# A nanobody on the helix and strands of a DUF6953 protein

The surface that the nanobody covered joined a helix, bearing both acidic and hydrophobic side chains, to neighboring strands and loops. It belonged to a DUF6953 family protein from Paenibacillus, and the sequence used may be only one domain of that protein.

Target: MNAKQVAMWLYNKVLDEEVVFQYHAVREIEEKFGEKFVYINKNGNKAINEKVTKAFREINVEGKVQWDALGYKWVLMLSDDEAEDLLKKL

Starting nanobody: QVQLQESGGGLVQAGGSLRLSCAVSGIDISLANMYWYRQAPGKQRELVAIITRKGKKFYADSAKGRFTISRDNTKNTVYLQMDNLKPEDTAVYYCNAQNKVDSYWGQGTQVTVSS

Modelled complex:
């Protein structure tokens, strides 16, 4: 299991669940993939390894997933088709 | 904190034009889907125009050919150019950002079109 594979797992989790909180993702990544994919940041909190987050940004080239820094979560964006479908609601 | 602030509404004669602005803070609009809604008295809020993060534009049938949504990513601002206005366009116009989970609204700006 490498950083790109862990990043793809996180990306697919957001596609499936539409919202993923950072604290939950950190816990699952450590439990499923091991301690090397998490670290203790300067604030004393567990965080996802930077190789994983770099790989995540490279996977997310079309911007389907957005980081919400205020809510500490990843959220799924509507596609162009889904946005257009909002106009068809009667 | 995400904040959307509309401006540019007012009173205009039928056939006239207005340009609405929506100044956004707390999110980068180049990465967001942005919307204009409107609500006339006693009616349900309705979607008028969309600009997606990829830059695609969609319009309600009532707005096609008269309204143009646009954005300036350097100013983090969304616009709605409204031309050939009709009395039935009278409404409070709302700027909106939404994803699958959250929806953020401005306070609205009143547009009144007189005959």

All structures and binding outcomes here were computed, and none was measured. Numbering runs sequentially along each chain, without antibody conventions. Every mutation was in the binder, and each candidate was built from and compared with the incumbent, the best design up to that point.

## CDR2 and its neighbors

The predicted effect of I50V on binding was strongly unfavorable. Ile50, in CDR2, had rested against Ala83 and Leu87 of the target helix. Valine is one carbon shorter and may have left that hydrophobic contact underfilled, although the candidate yielded no reliable pose in which to check.

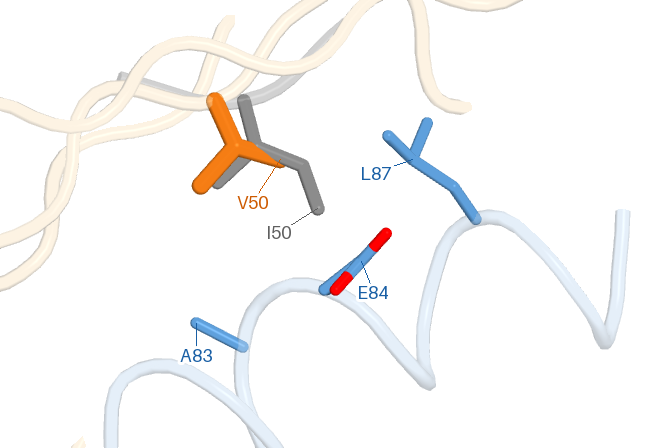
I50V beside target Ala83, Glu84 and Leu87, with the old side chain gray, the new one orange and target residues blue. Here and below, any dashes link polar atoms that lie close in one sampled model; only those that persist from model to model count as bonds in the text.

Adding T52A, F58Y and Y104L was expected to make binding much weaker. In CDR2, Thr52 had hydrogen-bonded to target Asp80 and Phe58 had lain against target Glu84, while Tyr104 of CDR3 only grazed target Asp68. Alanine cannot make that hydrogen bond, but with three mutations and an uncertain pose, the cause remained open.

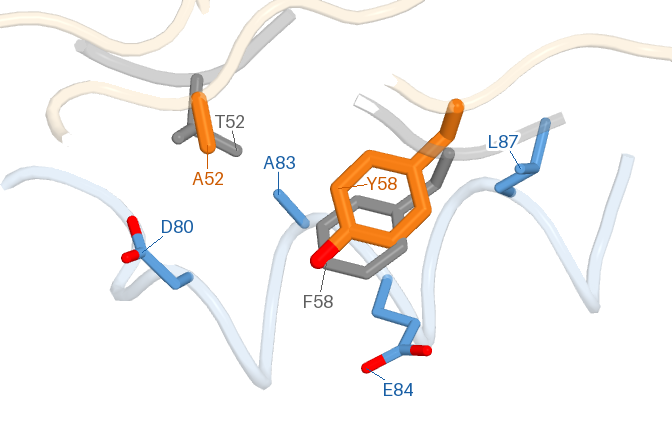
F58Y and T52A near target Asp80, Ala83, Glu84 and Leu87.

With I50F, modelled binding worsened sharply, and the nanobody could not be placed reliably. Both a smaller and a larger hydrophobic residue had now fared badly, suggesting that the space beside target Ala83 and Leu87 demanded a particular shape.

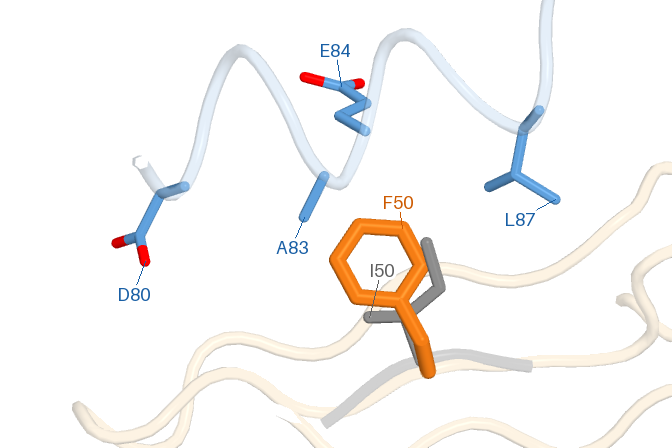
I50F laid onto the incumbent's pose, beside target Ala83 and Leu87.

With L31A, K54E and N99I, the binder's predicted hold loosened greatly, leaving no dependable pose. Leu31 of CDR1 had brushed target Gln66 and Met77, and Asn99 of CDR3 had contacted target Val75 and Met77. Lys54 of CDR2 had formed a salt bridge with target Glu62 and touched Asp80. Glutamate could have been repelled by both acids, though its effect was not isolated.

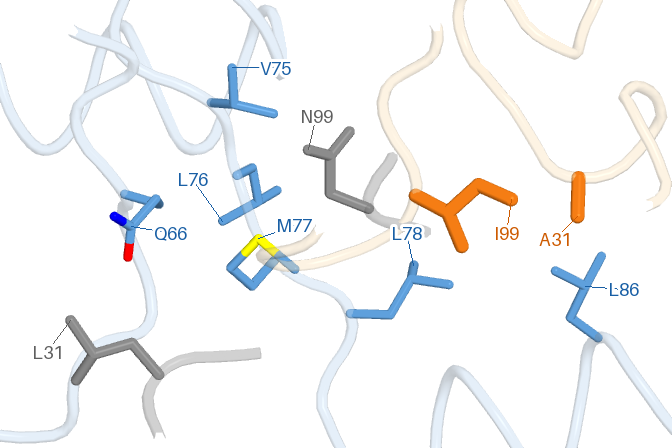
N99I and L31A near target Gln66, Val75 and Met77.

K56L had a strongly unfavorable computed effect on binding and gave no settled pose. Lys56 of CDR2 had leaned on target Asp80. No salt bridge was seen there, but its positive charge may have suited the acidic helix better than leucine did.

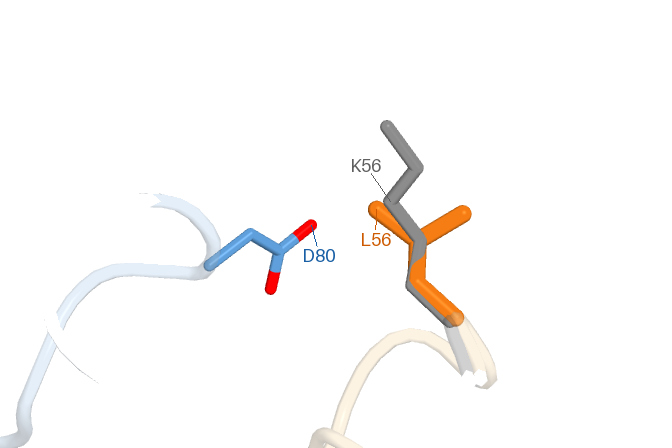
K56L laid onto the incumbent's pose, beside target Asp80.

## CDR1 and CDR3 around the target strands

Introducing Y35F, F58W and Y104W was predicted to weaken binding greatly. Tyr35 of CDR1 had sat against target Leu86, Phe58 against target Glu84, and Tyr104 at the rim. Two bulky tryptophans might have been hard to accommodate, but the unresolved complex could not distinguish among the mutations.

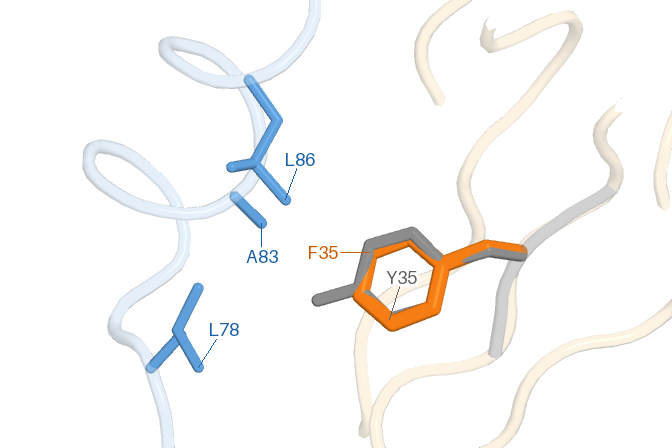
Y35F laid onto the incumbent's pose, near target Leu78, Ala83 and Leu86.

Modelled binding with N99R worsened severely, and no trustworthy pose emerged. The compact, neutral Asn99 had fitted against target Val75 and Met77. A long, charged arginine was plausibly a poor match for that nonpolar patch.

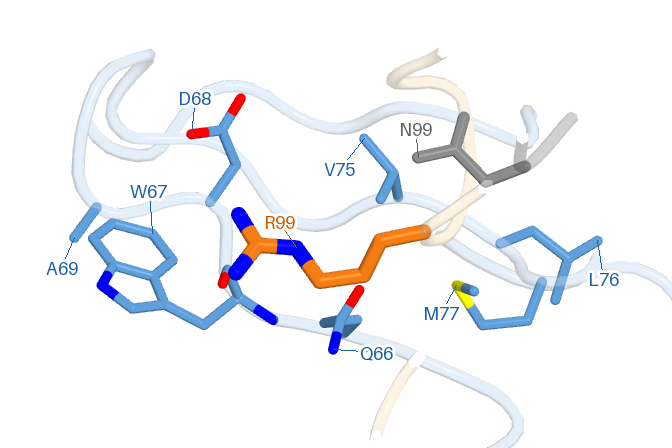
N99R laid onto the incumbent's pose, near target Asp68, Val75 and Met77.

With D28N, the computed hold on the target tightened, and this candidate became the incumbent. Neither residue at this CDR1 position touched the target consistently, so contacts did not explain the gain. Removing a negative charge may have helped indirectly against an acidic surface.

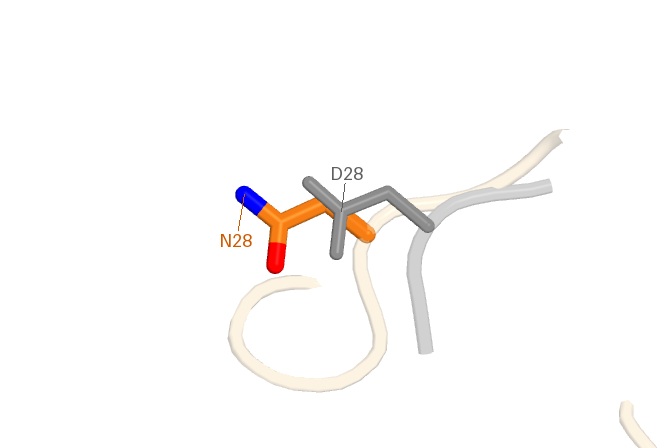
D28N, with no target residue close enough to be drawn.

The predicted effect of R53I, K54L and N99R together was unfavorable. Arg53 of CDR2 had hydrogen-bonded to the target backbone at Glu62, Gly63 and Leu78, which an isoleucine side chain cannot do. The nanobody adopted a different pose: Ile53 met target Val75, Leu54 lay on target Gln66, Asp68 and Val75 instead of Asp80, and Arg99 had no lasting partner. The new packing apparently did not repay what was lost.

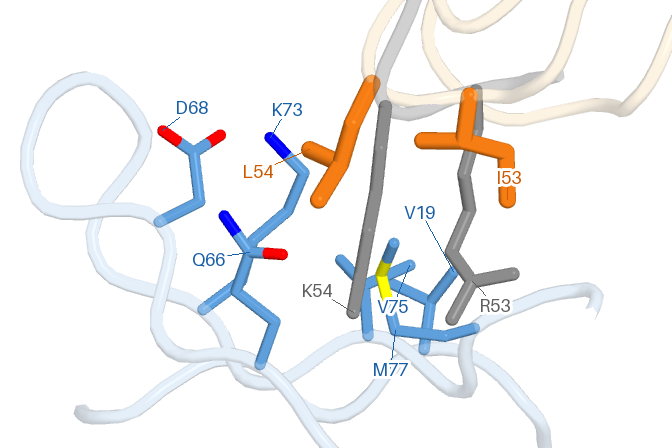
R53I and K54L with the old binder laid onto the new pose, near target Gln66, Asp68 and Val75.

Adding L31H was expected to make binding far weaker, and the pose became uncertain. Leu31 had only skimmed target Gln66 and Met77, too little contact to explain so large a loss. The polar ring might instead have disturbed the shape of CDR1.

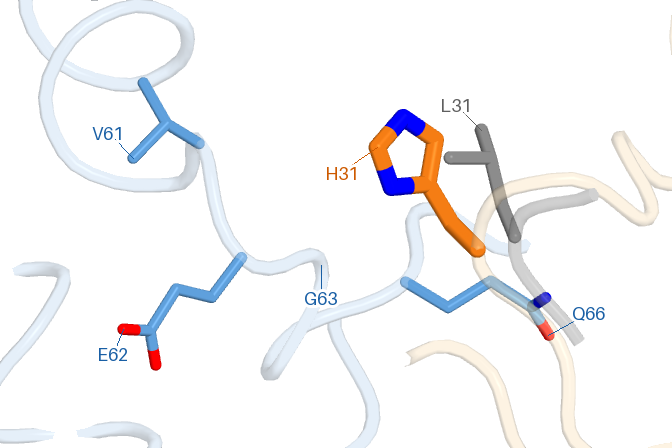
L31H near target Glu62, Gly63 and Gln66.

With D102G, predicted binding worsened greatly, and no reliable arrangement was found. Asp102 of CDR3 had formed a salt bridge with target Lys73 while lying near the like-charged target Asp68. Glycine removed both attraction and repulsion, so the bridge, or the firmer backbone that came with aspartate, seemed to matter more.

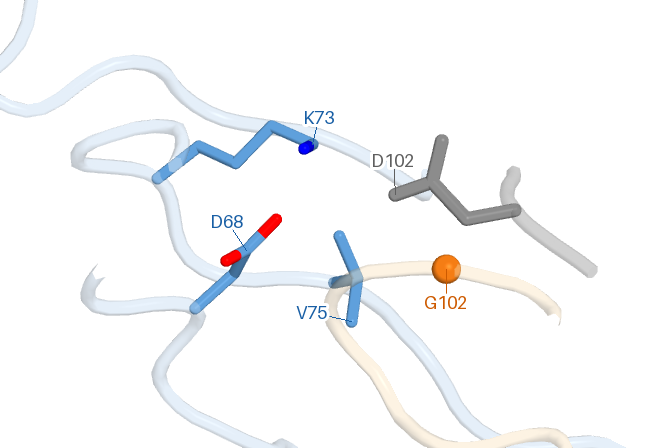
D102G laid onto the incumbent's pose, near target Asp68, Lys73 and Val75.

## The helix face and adjoining loops

With Y35F alone, the modelled hold tightened, and the mutation joined D28N in the incumbent. Phe35 kept the contact with target Leu86 and added Ala83, while binder Gln98 came to rest on target Leu78. Losing the hydroxyl probably suited these nonpolar neighbors. The earlier loss with Y35F therefore more likely arose from the accompanying tryptophans.

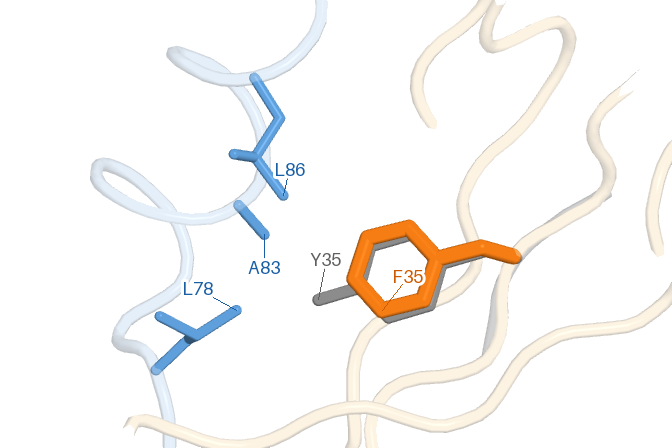
Y35F beside target Leu78, Ala83 and Leu86.

The computed effect of L31F, R53K and F58Y was strongly unfavorable, with no credible pose. Leu31 had been touching target Gln66, Phe58 target Glu84, and Arg53 target Met77 as well as its three backbone partners. Lysine keeps arginine's charge but lacks its broad array of hydrogen-bond donors, one possible reason among the three mutations.

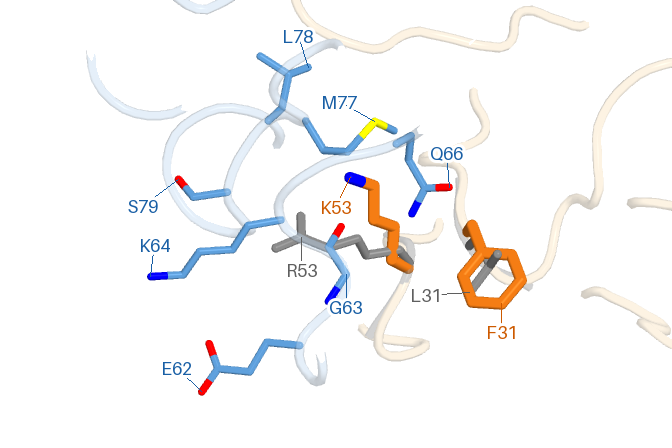
R53K and L31F laid onto the incumbent's pose, near target Glu62, Gly63, Gln66 and Leu78.

Combining N33D, F58Y and N99T was predicted to make binding much weaker. Asn33 of CDR1 had hydrogen-bonded to the backbone of target Leu78, while the other mutations altered residues facing target Glu84, Val75 and Met77. The pose was unresolved, and although every candidate carrying F58Y had fared badly, none had tested it alone.

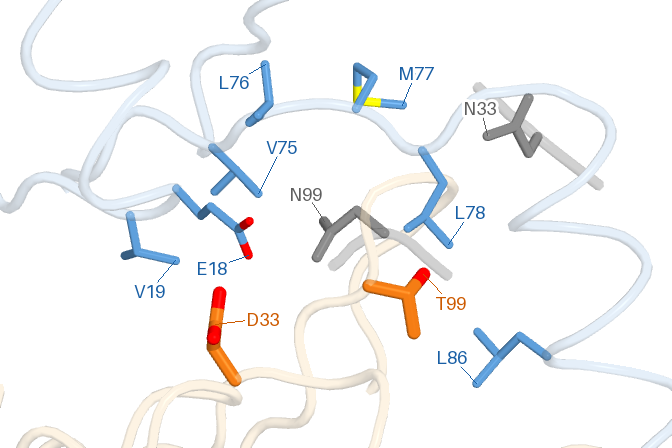
N99T and N33D near target Val75, Met77 and Leu78.

Modelled binding with I50P, N99D and D102E worsened drastically, and the nanobody found no definite position. Proline replaced the isoleucine facing target Ala83 and Leu87, aspartate brought charge toward target Val75 and Met77, and glutamate lengthened the partner of target Lys73. Any of these could have done the damage.

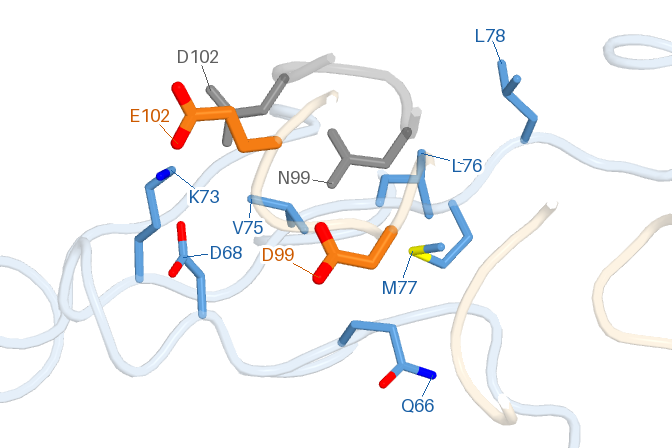
N99D and D102E laid onto the incumbent's pose, near target Asp68, Lys73, Val75 and Met77.

With N33Q, R53K and N99G, the predicted hold loosened greatly, again without a dependable pose. Both residues whose side chains could bond to the backbone of target Leu78 were altered, and glycine offered no side chain to target Val75 and Met77. Their separate costs remained unknown.

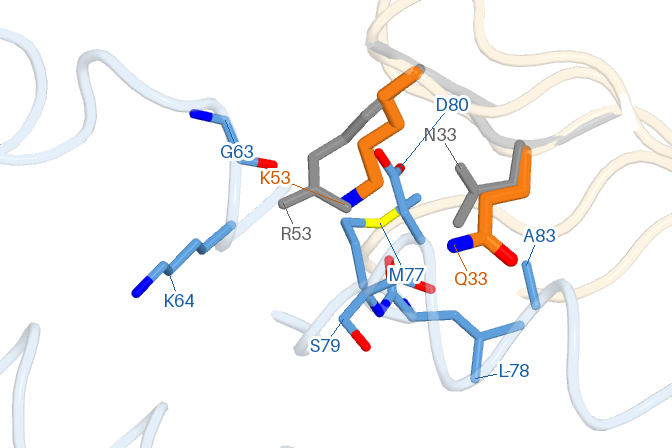
R53K and N33Q laid onto the incumbent's pose, near target Gly63, Met77 and Leu78.

The predicted effect of N33D, K54S and F58M was favorable, and all three passed into the incumbent. Where Phe58 had met only target Glu84, the flexible Met58 spread across Asp80, Ala83, Glu84 and Leu87. Elsewhere, contacts thinned. Asp33 lost the hydrogen bond to target Leu78, Ser54 only grazed target Asp80, binder Thr52 let go of Asp80, and Phe35 left target Ala83. Broader helix coverage by methionine was a plausible source of the gain, but no candidate isolated it.

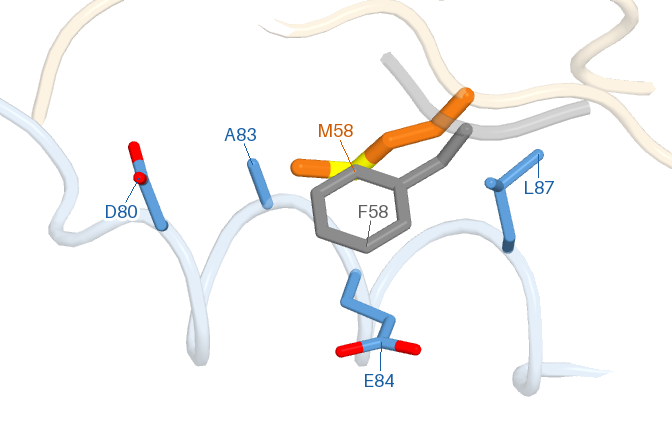
F58M beside target Asp80, Ala83, Glu84 and Leu87.

## Binder contacts near target Val75 and Leu78

Adding V101M was expected to make binding far weaker. Val101 of CDR3 had nestled against target Glu18, Val19 and Val75, whereas methionine kept only the two valines. That modest change hardly explained the size of the loss, though a short, branched residue may also have steadied the loop.

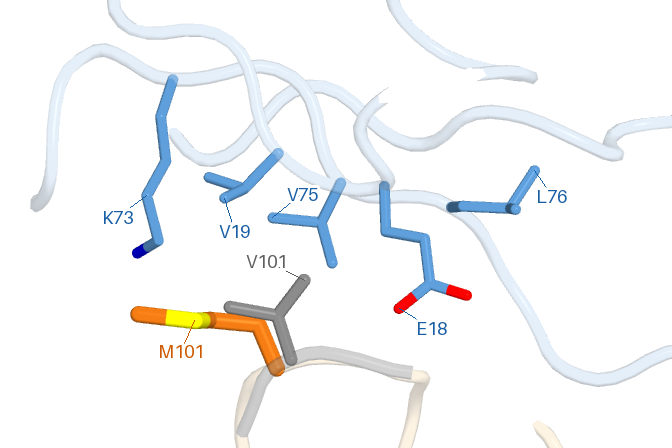
V101M beside target Glu18, Val19 and Val75.

With D33Y, computed binding worsened sharply, and the pose could no longer be trusted. Asp33 had made only glancing contact with target Met77 and Leu78, but that need not have meant there was room for an aromatic ring.

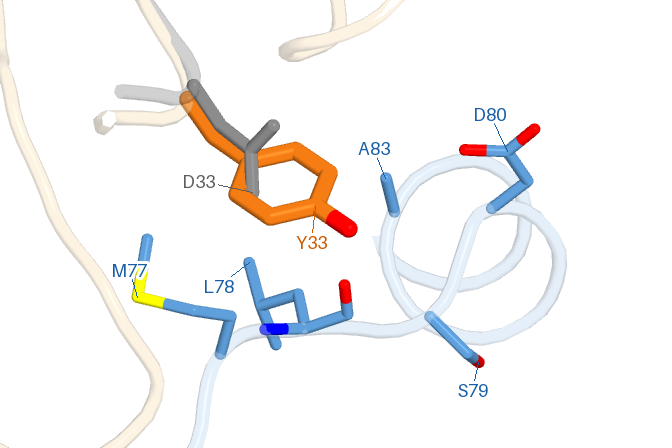
D33Y laid onto the incumbent's pose, near target Met77, Leu78 and Asp80.

## What the surface favored

The best design carried D28N, N33D, Y35F, K54S and F58M. It was predicted to bind far better than the starting nanobody, with a confidently modelled interface.

Final nanobody: QVQLQESGGGLVQAGGSLRLSCAVSGINISLADMFWYRQAPGKQRELVAIITRSGKKMYADSAKGRFTISRDNTKNTVYLQMDNLKPEDTAVYYCNAQNKVDSYWGQGTQVTVSS

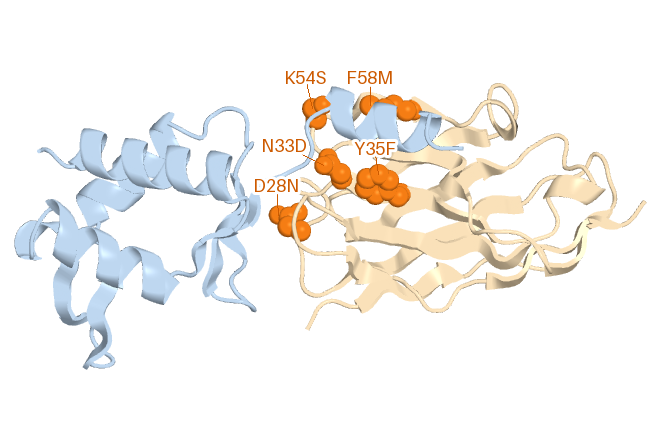
The whole final complex, with the target pale blue, the binder pale orange and side chains that differ from the start as orange spheres.

On the target helix, the predictions favored closely fitted nonpolar side chains: binder Phe35 and framework Leu47 on Leu86, Ile50 on Ala83 and Leu87, and Met58 along the stretch from Asp80 to Leu87. Binder Arg53 supplied hydrogen bonds to the target backbone at Gly63 and Leu78.

Along the strands, they favored compact Asn99 and Val101 over target Val75, with Asp102 paired to target Lys73. Binder Lys100, never mutated, formed salt bridges with target Glu18 and Glu82 and a backbone hydrogen bond with Leu76.

Single mutations in the binder argued against resizing Ile50, lengthening Val101, removing the charge at 56 or 102, or placing histidine at 31, tyrosine at 33 or arginine at 99. Replacing Arg53 or putting a larger ring at 58 was disfavored only in combination. Away from the contacts, the predictions preferred neutral asparagine to aspartate at binder position 28.